Side-chain edits in a minibinder designed against SigV

The binder covered a largely helical surface of the RNA polymerase sigma factor SigV from Lachnospiraceae, where aromatic and aliphatic side chains lay among charged ones. The design was an 85-residue minibinder, and each variant was compared with the running best. All structures and effects on binding were computed rather than measured, and may be mistaken.

Target sequence: MELEILVRKAKRGDKDAFLELMLSHKEYLYRTAYLYTRNQELACDAVQECIIKSMESIDKLKKPEFFKSWITRILINCALGELRKNKKYVQEPEWDTAERAAEETLSREEKMDLYQAIDRLDYPYKVIIIQKYFFDYKLQEIAALLDMPLGTVKVYHSRAKEKLKNYLTAE

Starting binder: MTEEEERKVQEFAAKVREYLKTDPETRKFLRRILEEYAAGGDRPFLYPQLRALLRILLDSIDPDAELSEEEIERFVRIVVEAEME

Co-folded model of the target and the binder:
């Protein structure tokens, strides 16, 4: 079924159409959330929250062709919300914890460092790199997402690339 | 894609490949990801890294480069295939 038709049906309250939209985008939503959370459970929580919020607000989507950008913004906000909640419960590392944590690194994919290097970036830098290079957002769109002036985002973009290269080559 | 678009993508791929010859640390990092990708690793996890890395490199070499999503995917494939040889 064509995406535009599914979106129009979902806007009118068709629950089966909405479910089909969510199922067809579930992997995309999860992968997007995981880039921010770097944690499977938090990414799943963000997707679940995104589904709930999008169901409550899909009638406000202006045009069906904006569906993917619209749902992506909701998901990103949910993922950032999960990160903020988890910062409150992150335990302080002990003096010898860094030695143990280095030995308990995650899967081999996380040892490839690009995801780890991105994870080391502070919040605005992380969002800029992920949105520009994983999701092809223009800097102007990222500025709107972050509620920042474009000039500030341009400076942060340049800084983020420099930080990332330093992390990748400092190993 | 048109012939002109294909030529543009080939030119950008060549620029990145030439840059990699001058930056062995970055090339080594890229090849480590490529070897796992070629060996049948978790491609849904590895491919976004390859794509992002190659996009970052192109942006650094030619900040004015603008590629559509289709052109980006072709660009990535060209560079990946060339580096795996």
């Amino acid at each position: 079924m064509e995406l535009e038709i599914l979106v129009r049906k979902a806007k009118r309250g068709d629950k089966d159409a909405f479910l089909e939209l969510m199922l067809s985008h579930k992997e995309y939503l999860y992968r997007t959330a995981y880039l921010y959370t770097r944690n499977q459970e938090l990414a799943c929580d963000a997707v679940q929250e995104c589904i709930i919020k999008s169901m409550e607000s899909i009638d406000k989507l202006k045009k069906p062709e904006f569906f993917k950008s619209w749902i992506t913004r909701i998901l990103i906000n949910c993922a950032l919300g999960e990160l903020r909640k988890n910062k409150k419960y992150v335990q302080e590392p002990e003096w010898d914890t860094a030695e143990r944590a280095a030995e308990e690194t995650l899967s081999r994919e996380e040892k490839m460092d690009l995801y780890q290097a991105i994870d080391r970036l502070d919040y605005p830098y992380k969002v800029i790199i992920i949105q520009k290079y994983f999701f092809d957002y223009k800097l102007q769109e990222i500025a709107a997402l972050l509620d920042m002036p474009l000039g500030t985002v341009k400076v942060y973009h340049s800084r983020a690339k420099e930080k990332l290269k330093n992390y990748l080559t400092a190993e | 894609m048109t012939e002109e678009e294909e030529r543009k993508v080939q030119e950008f791929a060549a620029k990145v490949r030439e840059y990699l010859k001058t930056d062995p640390e970055t090339r080594k990092f890229l090849r480590r990801i490529l070897e796992e990708y070629a060996a049948g690793g978790d491609r849904p996890f590895l491919y976004p890294q390859l794509r992002a890395l190659l996009r970052i490199l192109l942006d650094s070499i030619d900040p004015d480069a603008e590629l559509s999503e289709e052109e980006i995917e072709r660009f990535v494939r060209i560079v990946v295939e060339a580096e795996m040889e």

At the start, the binder's second helix lay against target Met112, Asp113, Leu114 and Leu168. Its third helix ran from target Tyr115 across Phe134 and Tyr133 to Lys161, with Lys132 and Asp136 alongside.

(1) Arg51→Ile and Asp59→Glu were made together in the binder's third helix. Arg51 had formed a salt bridge with target Asp136, while Asp59 had paired with target Lys161 and hydrogen-bonded to Tyr133. The variant scored far below the starting design. Glu59 kept those partners and also reached target Lys132, but Ile51 made no lasting contact. Loss of the Asp136 bridge was the likelier cause, although the edits were not separated.

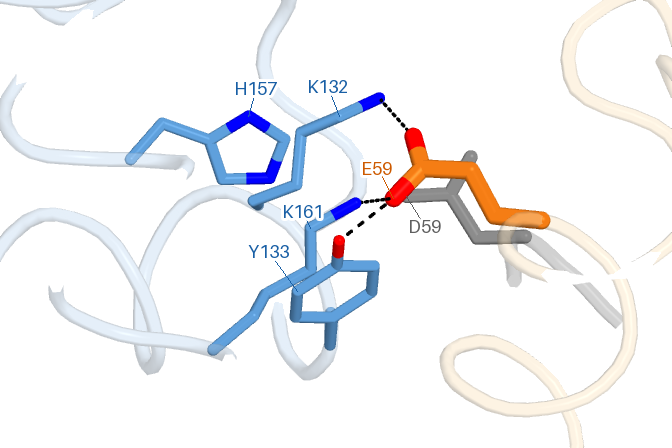
Asp59→Glu near target Lys132, Tyr133, His157 and Lys161, with the old side chain gray, the new one orange and target residues blue. Dashes in these pictures mark polar contacts in a single prediction; the text goes by what most predictions agree on, which may be fewer bonds.

(2) Ala52→Ile and Arg55→Met altered the same helix. Ala52 had rested against target Tyr133 and Phe134, and Arg55 had bridged to Asp136 while lying near the like-charged Lys132. The modelled interface deteriorated. Ile52 additionally touched target Leu114 and Met55 lay on Tyr133, but the Asp136 bridge from position 55 and the bridge from binder Asp59 to Lys161 were gone. The branched isoleucine may have displaced the helix, though neither edit could be blamed alone.

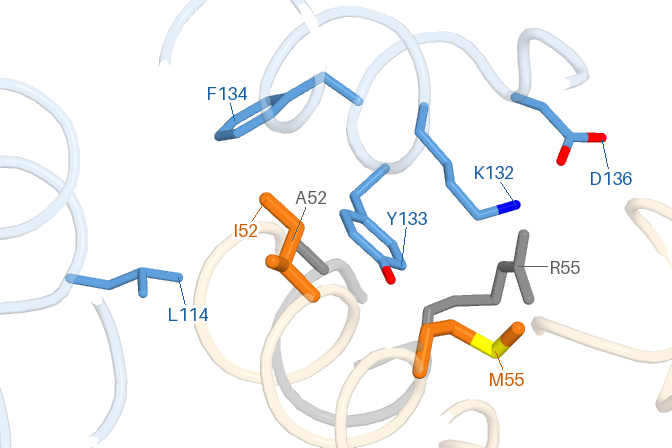
Ala52→Ile and Arg55→Met with target Leu114, Lys132, Tyr133, Phe134 and Asp136.

(3) Ser60→Asp replaced a third-helix serine that had no persistent contact with the target. This variant was superior by the score and became the running best. Asp60 formed a salt bridge with target Lys161, already the partner of binder Asp59. A second carboxylate probably complemented that positive charge without displacing anything useful.

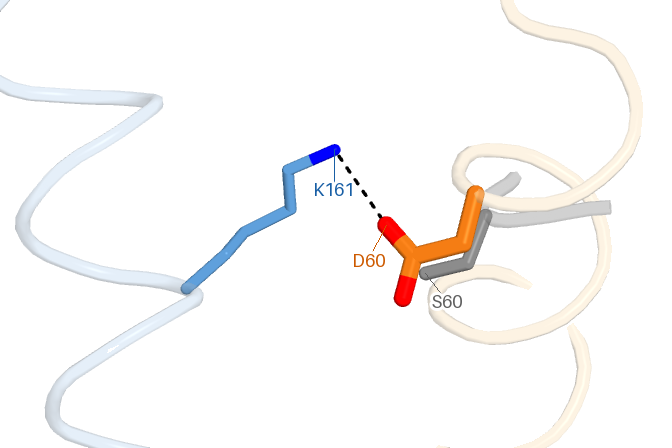
Ser60→Asp beside target Lys161.

(4) Phe45→Ser removed a third-helix ring that had leaned on target Tyr115, to which the residue also made a backbone hydrogen bond. The score was essentially unchanged, and Phe45 stayed. Ser45 preserved the hydrogen bond but not the packing, and binder Phe29 lost touch with target Leu114. The ring apparently added little, and the backbone bond did not depend on it.

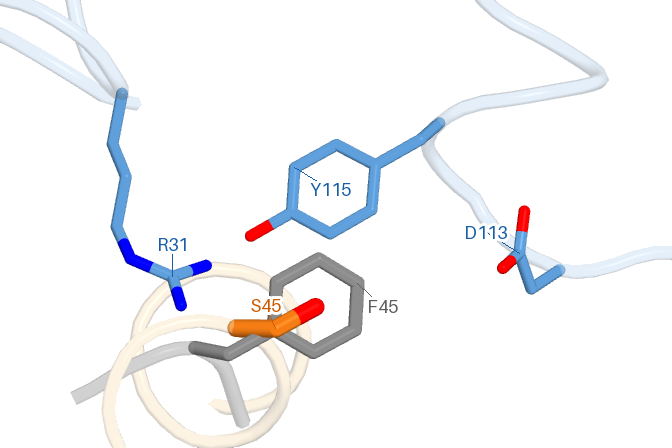
Phe45→Ser with target Arg31, Asp113 and Tyr115.

(5) Arg32→Gln changed a second-helix residue that hydrogen-bonded to the backbone of target Met112. The edit was expected to hurt binding. Gln32 held no regular contact with the target. Although glutamine can donate hydrogen bonds, it is shorter than arginine and uncharged, and it probably could not engage this loop as well.

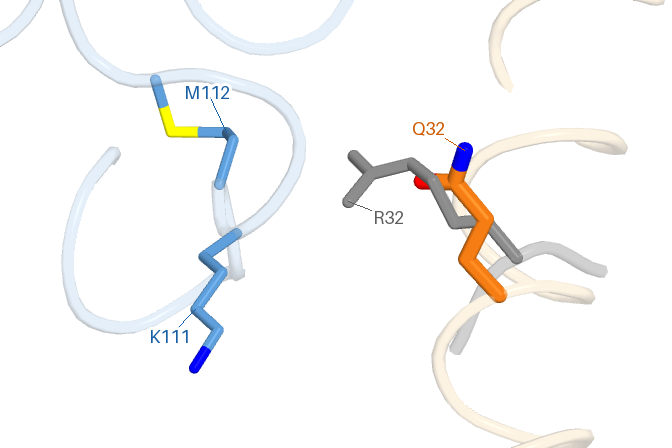
Arg32→Gln near target Lys111 and Met112.

(6) Arg32→Val was combined with Ile72→Trp in the fourth helix. Arg32 had supplied the bond to the Met112 backbone, whereas Ile72 had only grazed target Asp136. The pair scored below the running best. Neither new residue engaged the target. Binder Leu53 gained contact with Leu114, but Phe29 lost it, and Ala52 and Asp59 lost interactions with Tyr133. As with glutamine, the missing backbone bond was a plausible cause, though the tryptophan may have contributed.

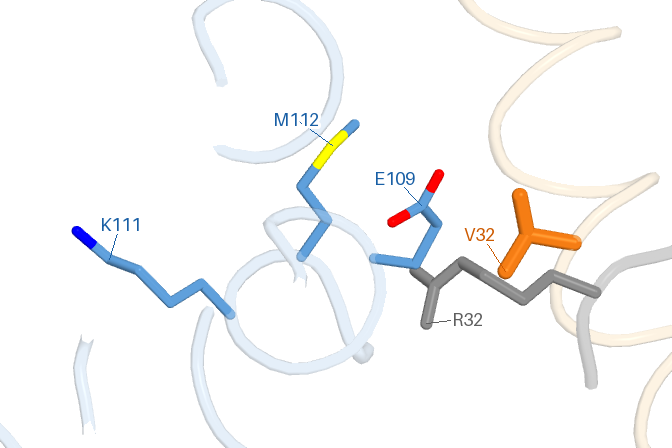
Arg32→Val near target Glu109, Lys111 and Met112.

(7) Thr26→Ile in the second helix accompanied Arg55→Leu in the third. Thr26 had no sustained target contact. Arg55 had touched Tyr133, bridged to Asp136 and hydrogen-bonded to the backbone of Lys132, close to that lysine's positive charge. The modelled interface improved, and both edits were carried forward. Ile26 settled against target Leu168 and Thr169, Leu55 lay on Tyr133, and binder Asp59 gained a hydrogen bond to His157. Added nonpolar burial and relief of charge repulsion may have outweighed the lost polar bonds, but the credit could not be divided.

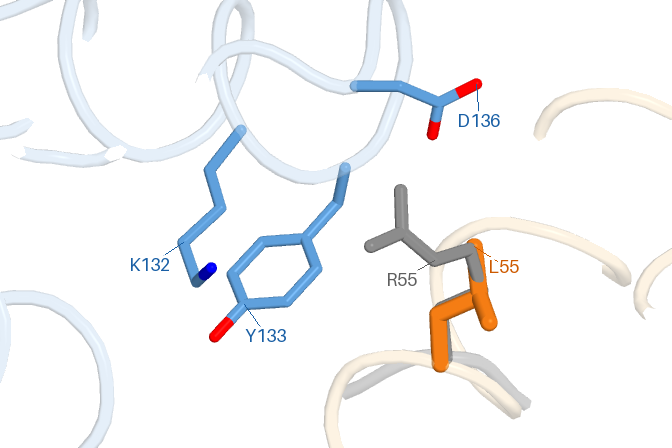
Arg55→Leu with target Lys132, Tyr133 and Asp136.

(8) Glu25→Gly stripped the side chain from a second-helix residue that rested on target Thr169. The variant scored about level with the running best and was not kept. Gly25 only brushed Thr169, suggesting that this peripheral contact was worth little.

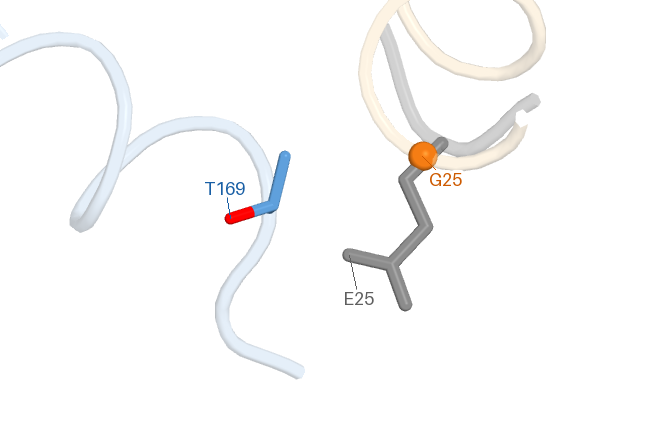
Glu25→Gly beside target Thr169.

(9) Asp23→Asn was paired with Glu25→Gly. Asp23, in a binder loop, had bridged to target Lys165 in the starting design but had no stable partner in the running best, where Glu25 touched Thr169. The edits were expected neither to help nor to hurt, and were set aside. Asn23 found no partner, and Gly25 again only skimmed Thr169. Neither acidic group seemed necessary at this edge.

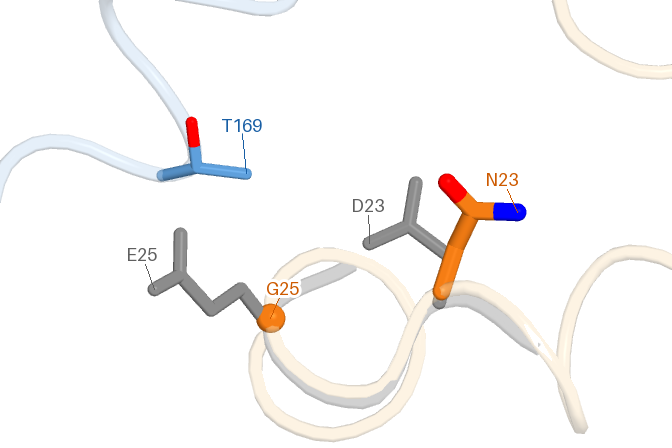
Glu25→Gly and Asp23→Asn, with target Thr169.

(10) Ile72→Thr put a smaller, polar residue at the fourth-helix position that glanced off target Asp136. The modelled interface was of much the same quality, and Ile72 remained. Thr72 did not engage the target, so the original touch was probably incidental.

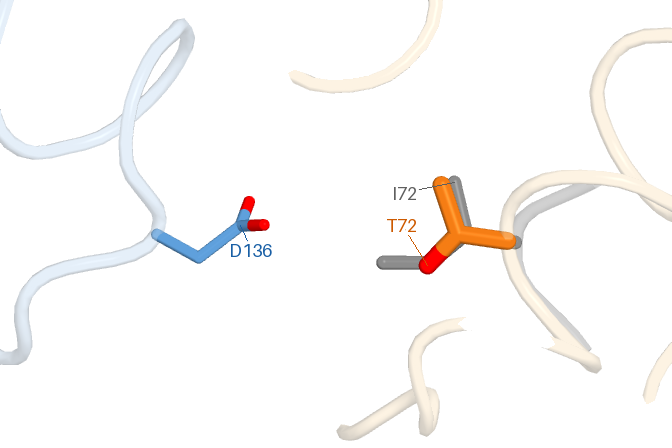
Ile72→Thr near target Asp136.

(11) Gln49→Trp enlarged a third-helix residue that nestled against target Asp113, Leu114 and Tyr115 and hydrogen-bonded to the Leu114 backbone. The variant was far inferior by the score. The binder could no longer be placed reliably on the target, so no new contacts could be assigned. The indole was probably too large for the site and unable to reproduce the amide's hydrogen bond.

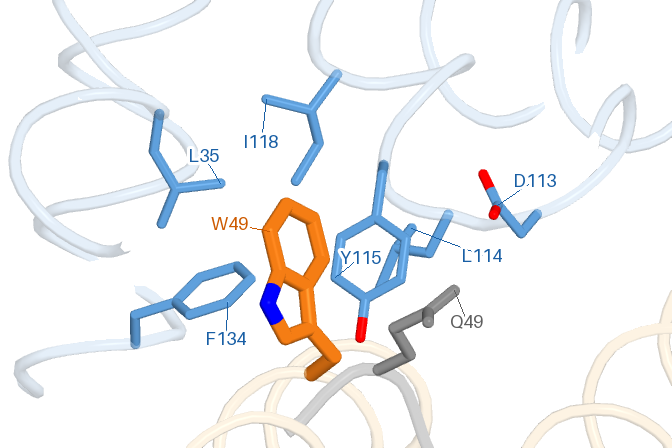
Gln49→Trp among target Leu35, Asp113, Leu114, Tyr115, Ile118 and Phe134.

(12) Asp42→Trp replaced a binder loop residue that formed a salt bridge with target Arg31. The score hardly moved, and the edit was not adopted. Trp42 made no consistent target contact. The bridge may have been exposed to water, where ion pairs often contribute little.

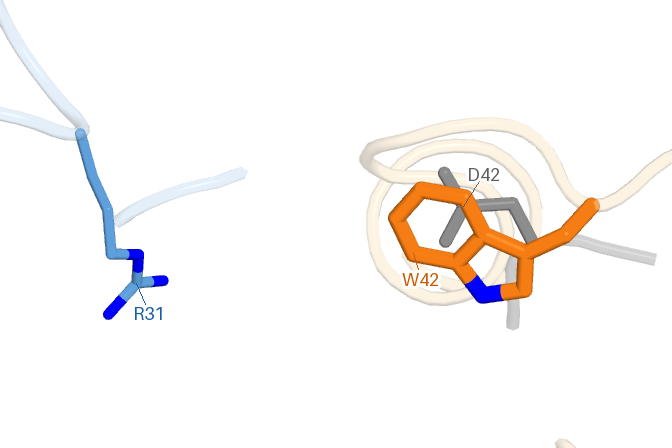
Asp42→Trp near target Arg31.

(13) Gln49→Met substituted a flexible, nonpolar chain of similar size for the glutamine bonded to the target Leu114 backbone. The modelled interface deteriorated sharply. Met49 still touched Leu114 and Tyr115 but lost the hydrogen bond and the contact with Asp113. Binder Phe45 gained contact with target Tyr34, while the bonds from Arg32 to Met112 and from Asp59 to His157 disappeared. Filling the space was evidently not enough, which suggested that the amide helped to position the binder.

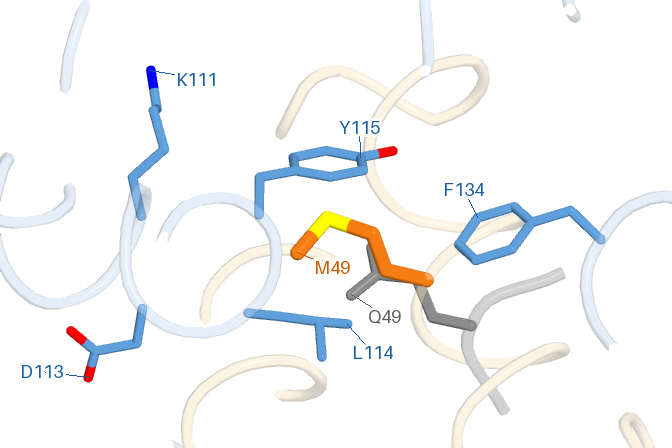
Gln49→Met with target Lys111, Asp113, Leu114, Tyr115 and Phe134.

(14) Glu11→Arg reversed a charge on the first helix, at a position with no established target contact. The variant scored on a par with the running best, which stood. Arg11 also stayed clear of the target. The hydrogen bond from binder Asp59 to target His157 was lost, for no evident reason and at no apparent cost.

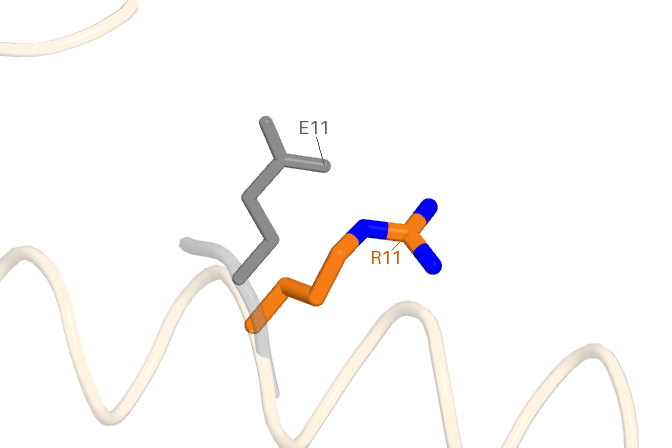
Glu11→Arg, with no target residue close enough to be drawn.

(15) Asp42→Trp was combined with Arg51→His. Asp42 had paired with target Arg31, and Arg51 had both bridged to Asp136 and hydrogen-bonded to the Tyr133 backbone. Together the edits were expected to hurt binding severely. Trp42 had no partner, and His51 made only faint contact with Tyr133 and Asp136. Binder Phe45 picked up target Tyr34, and Asp59 lost His157. Since Asp42→Trp alone had been neutral, the evidence pointed to position 51, where the short, mostly uncharged histidine was presumably a poor substitute for arginine.

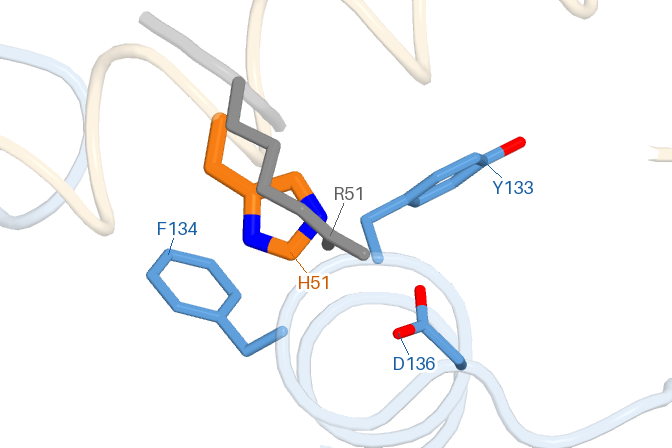
Arg51→His with target Tyr133, Phe134 and Asp136.

(16) Gln49→Phe placed a benzene ring where glutamine had fitted against target Asp113, Leu114 and Tyr115. It scored far below the running best, and the position of the binder became too uncertain for contacts to be read. Like tryptophan and methionine, phenylalanine lacked the amide that had bonded to the Leu114 backbone. That was the likeliest shared cause, with ring bulk a possible further penalty.

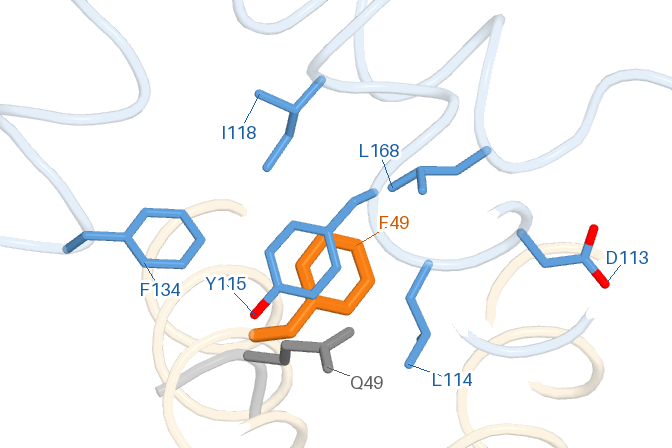
Gln49→Phe among target Asp113, Leu114, Tyr115, Ile118, Phe134 and Leu168.

(17) Pro48→Ile and Asp59→Ser were made together in the third helix. Pro48 had lain against target Phe134, while Asp59 had hydrogen-bonded to Tyr133 and His157 and bridged to Lys161. By the score, the result was greatly inferior. Ile48 still touched Phe134, and Ser59 hydrogen-bonded to Tyr133 and Lys161, but the salt bridge and the His157 bond were gone, and binder Ala52 left Tyr133. The missing charge, a change in helix shape without the proline, or both could have been responsible.

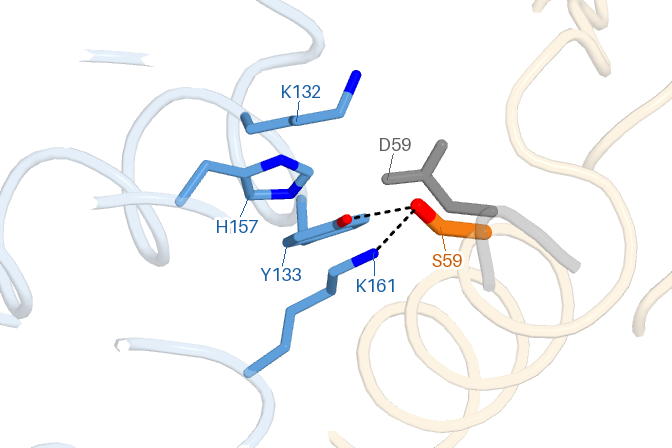
Asp59→Ser with target Lys132, Tyr133, His157 and Lys161.

(18) Phe29→Ser removed a second-helix ring that contacted target Met112, Asp113, Leu114 and Leu168. The score stayed about the same, and Phe29 was retained. Ser29 kept only marginal contact with Asp113 and Leu168. The contacts did not explain why losing so much packing cost so little.

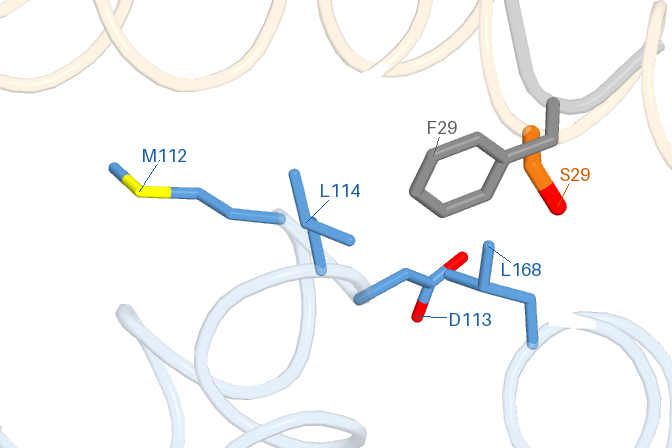
Phe29→Ser with target Met112, Asp113, Leu114 and Leu168.

The best design overall was variant 7, which carried Thr26→Ile, Arg55→Leu and the earlier Ser60→Asp. It scored above the starting design, and its interface was predicted with confidence.

Final binder: MTEEEERKVQEFAAKVREYLKTDPEIRKFLRRILEEYAAGGDRPFLYPQLRALLLILLDDIDPDAELSEEEIERFVRIVVEAEME

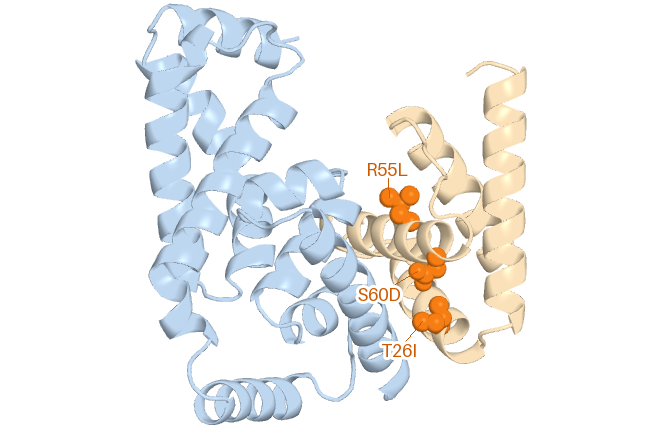
The whole final complex, with the target pale blue, the binder pale orange and the side chains that differ from the start as orange spheres.

The predictions favored a binder anchored by well-placed polar side chains, chiefly on the third helix. They called for glutamine at binder position 49 to bond to the target Leu114 backbone, and arginine at 51 to reach Asp136 and the Tyr133 backbone. Arginine at 32 was preferred for the Met112 backbone, and aspartate at 60 for Lys161. Aspartate at 59, with proline at 48 and alanine at 52 against the target's aromatic rings, remained the best-supported choices, although these positions were changed only alongside others. Aliphatic residues were favored as a pair, with isoleucine at 26 against Leu168 and Thr169 and leucine at 55 against Tyr133.

Binder positions 11, 23, 25, 42 and 72 each tolerated a change, as did the rings at 29 and 45, so visible contact was an unreliable guide to predicted importance. The edits to avoid were nonpolar or aromatic replacements for Gln49 and shorter, uncharged replacements for Arg51 or Arg32, all of which gave up a polar anchor on the target.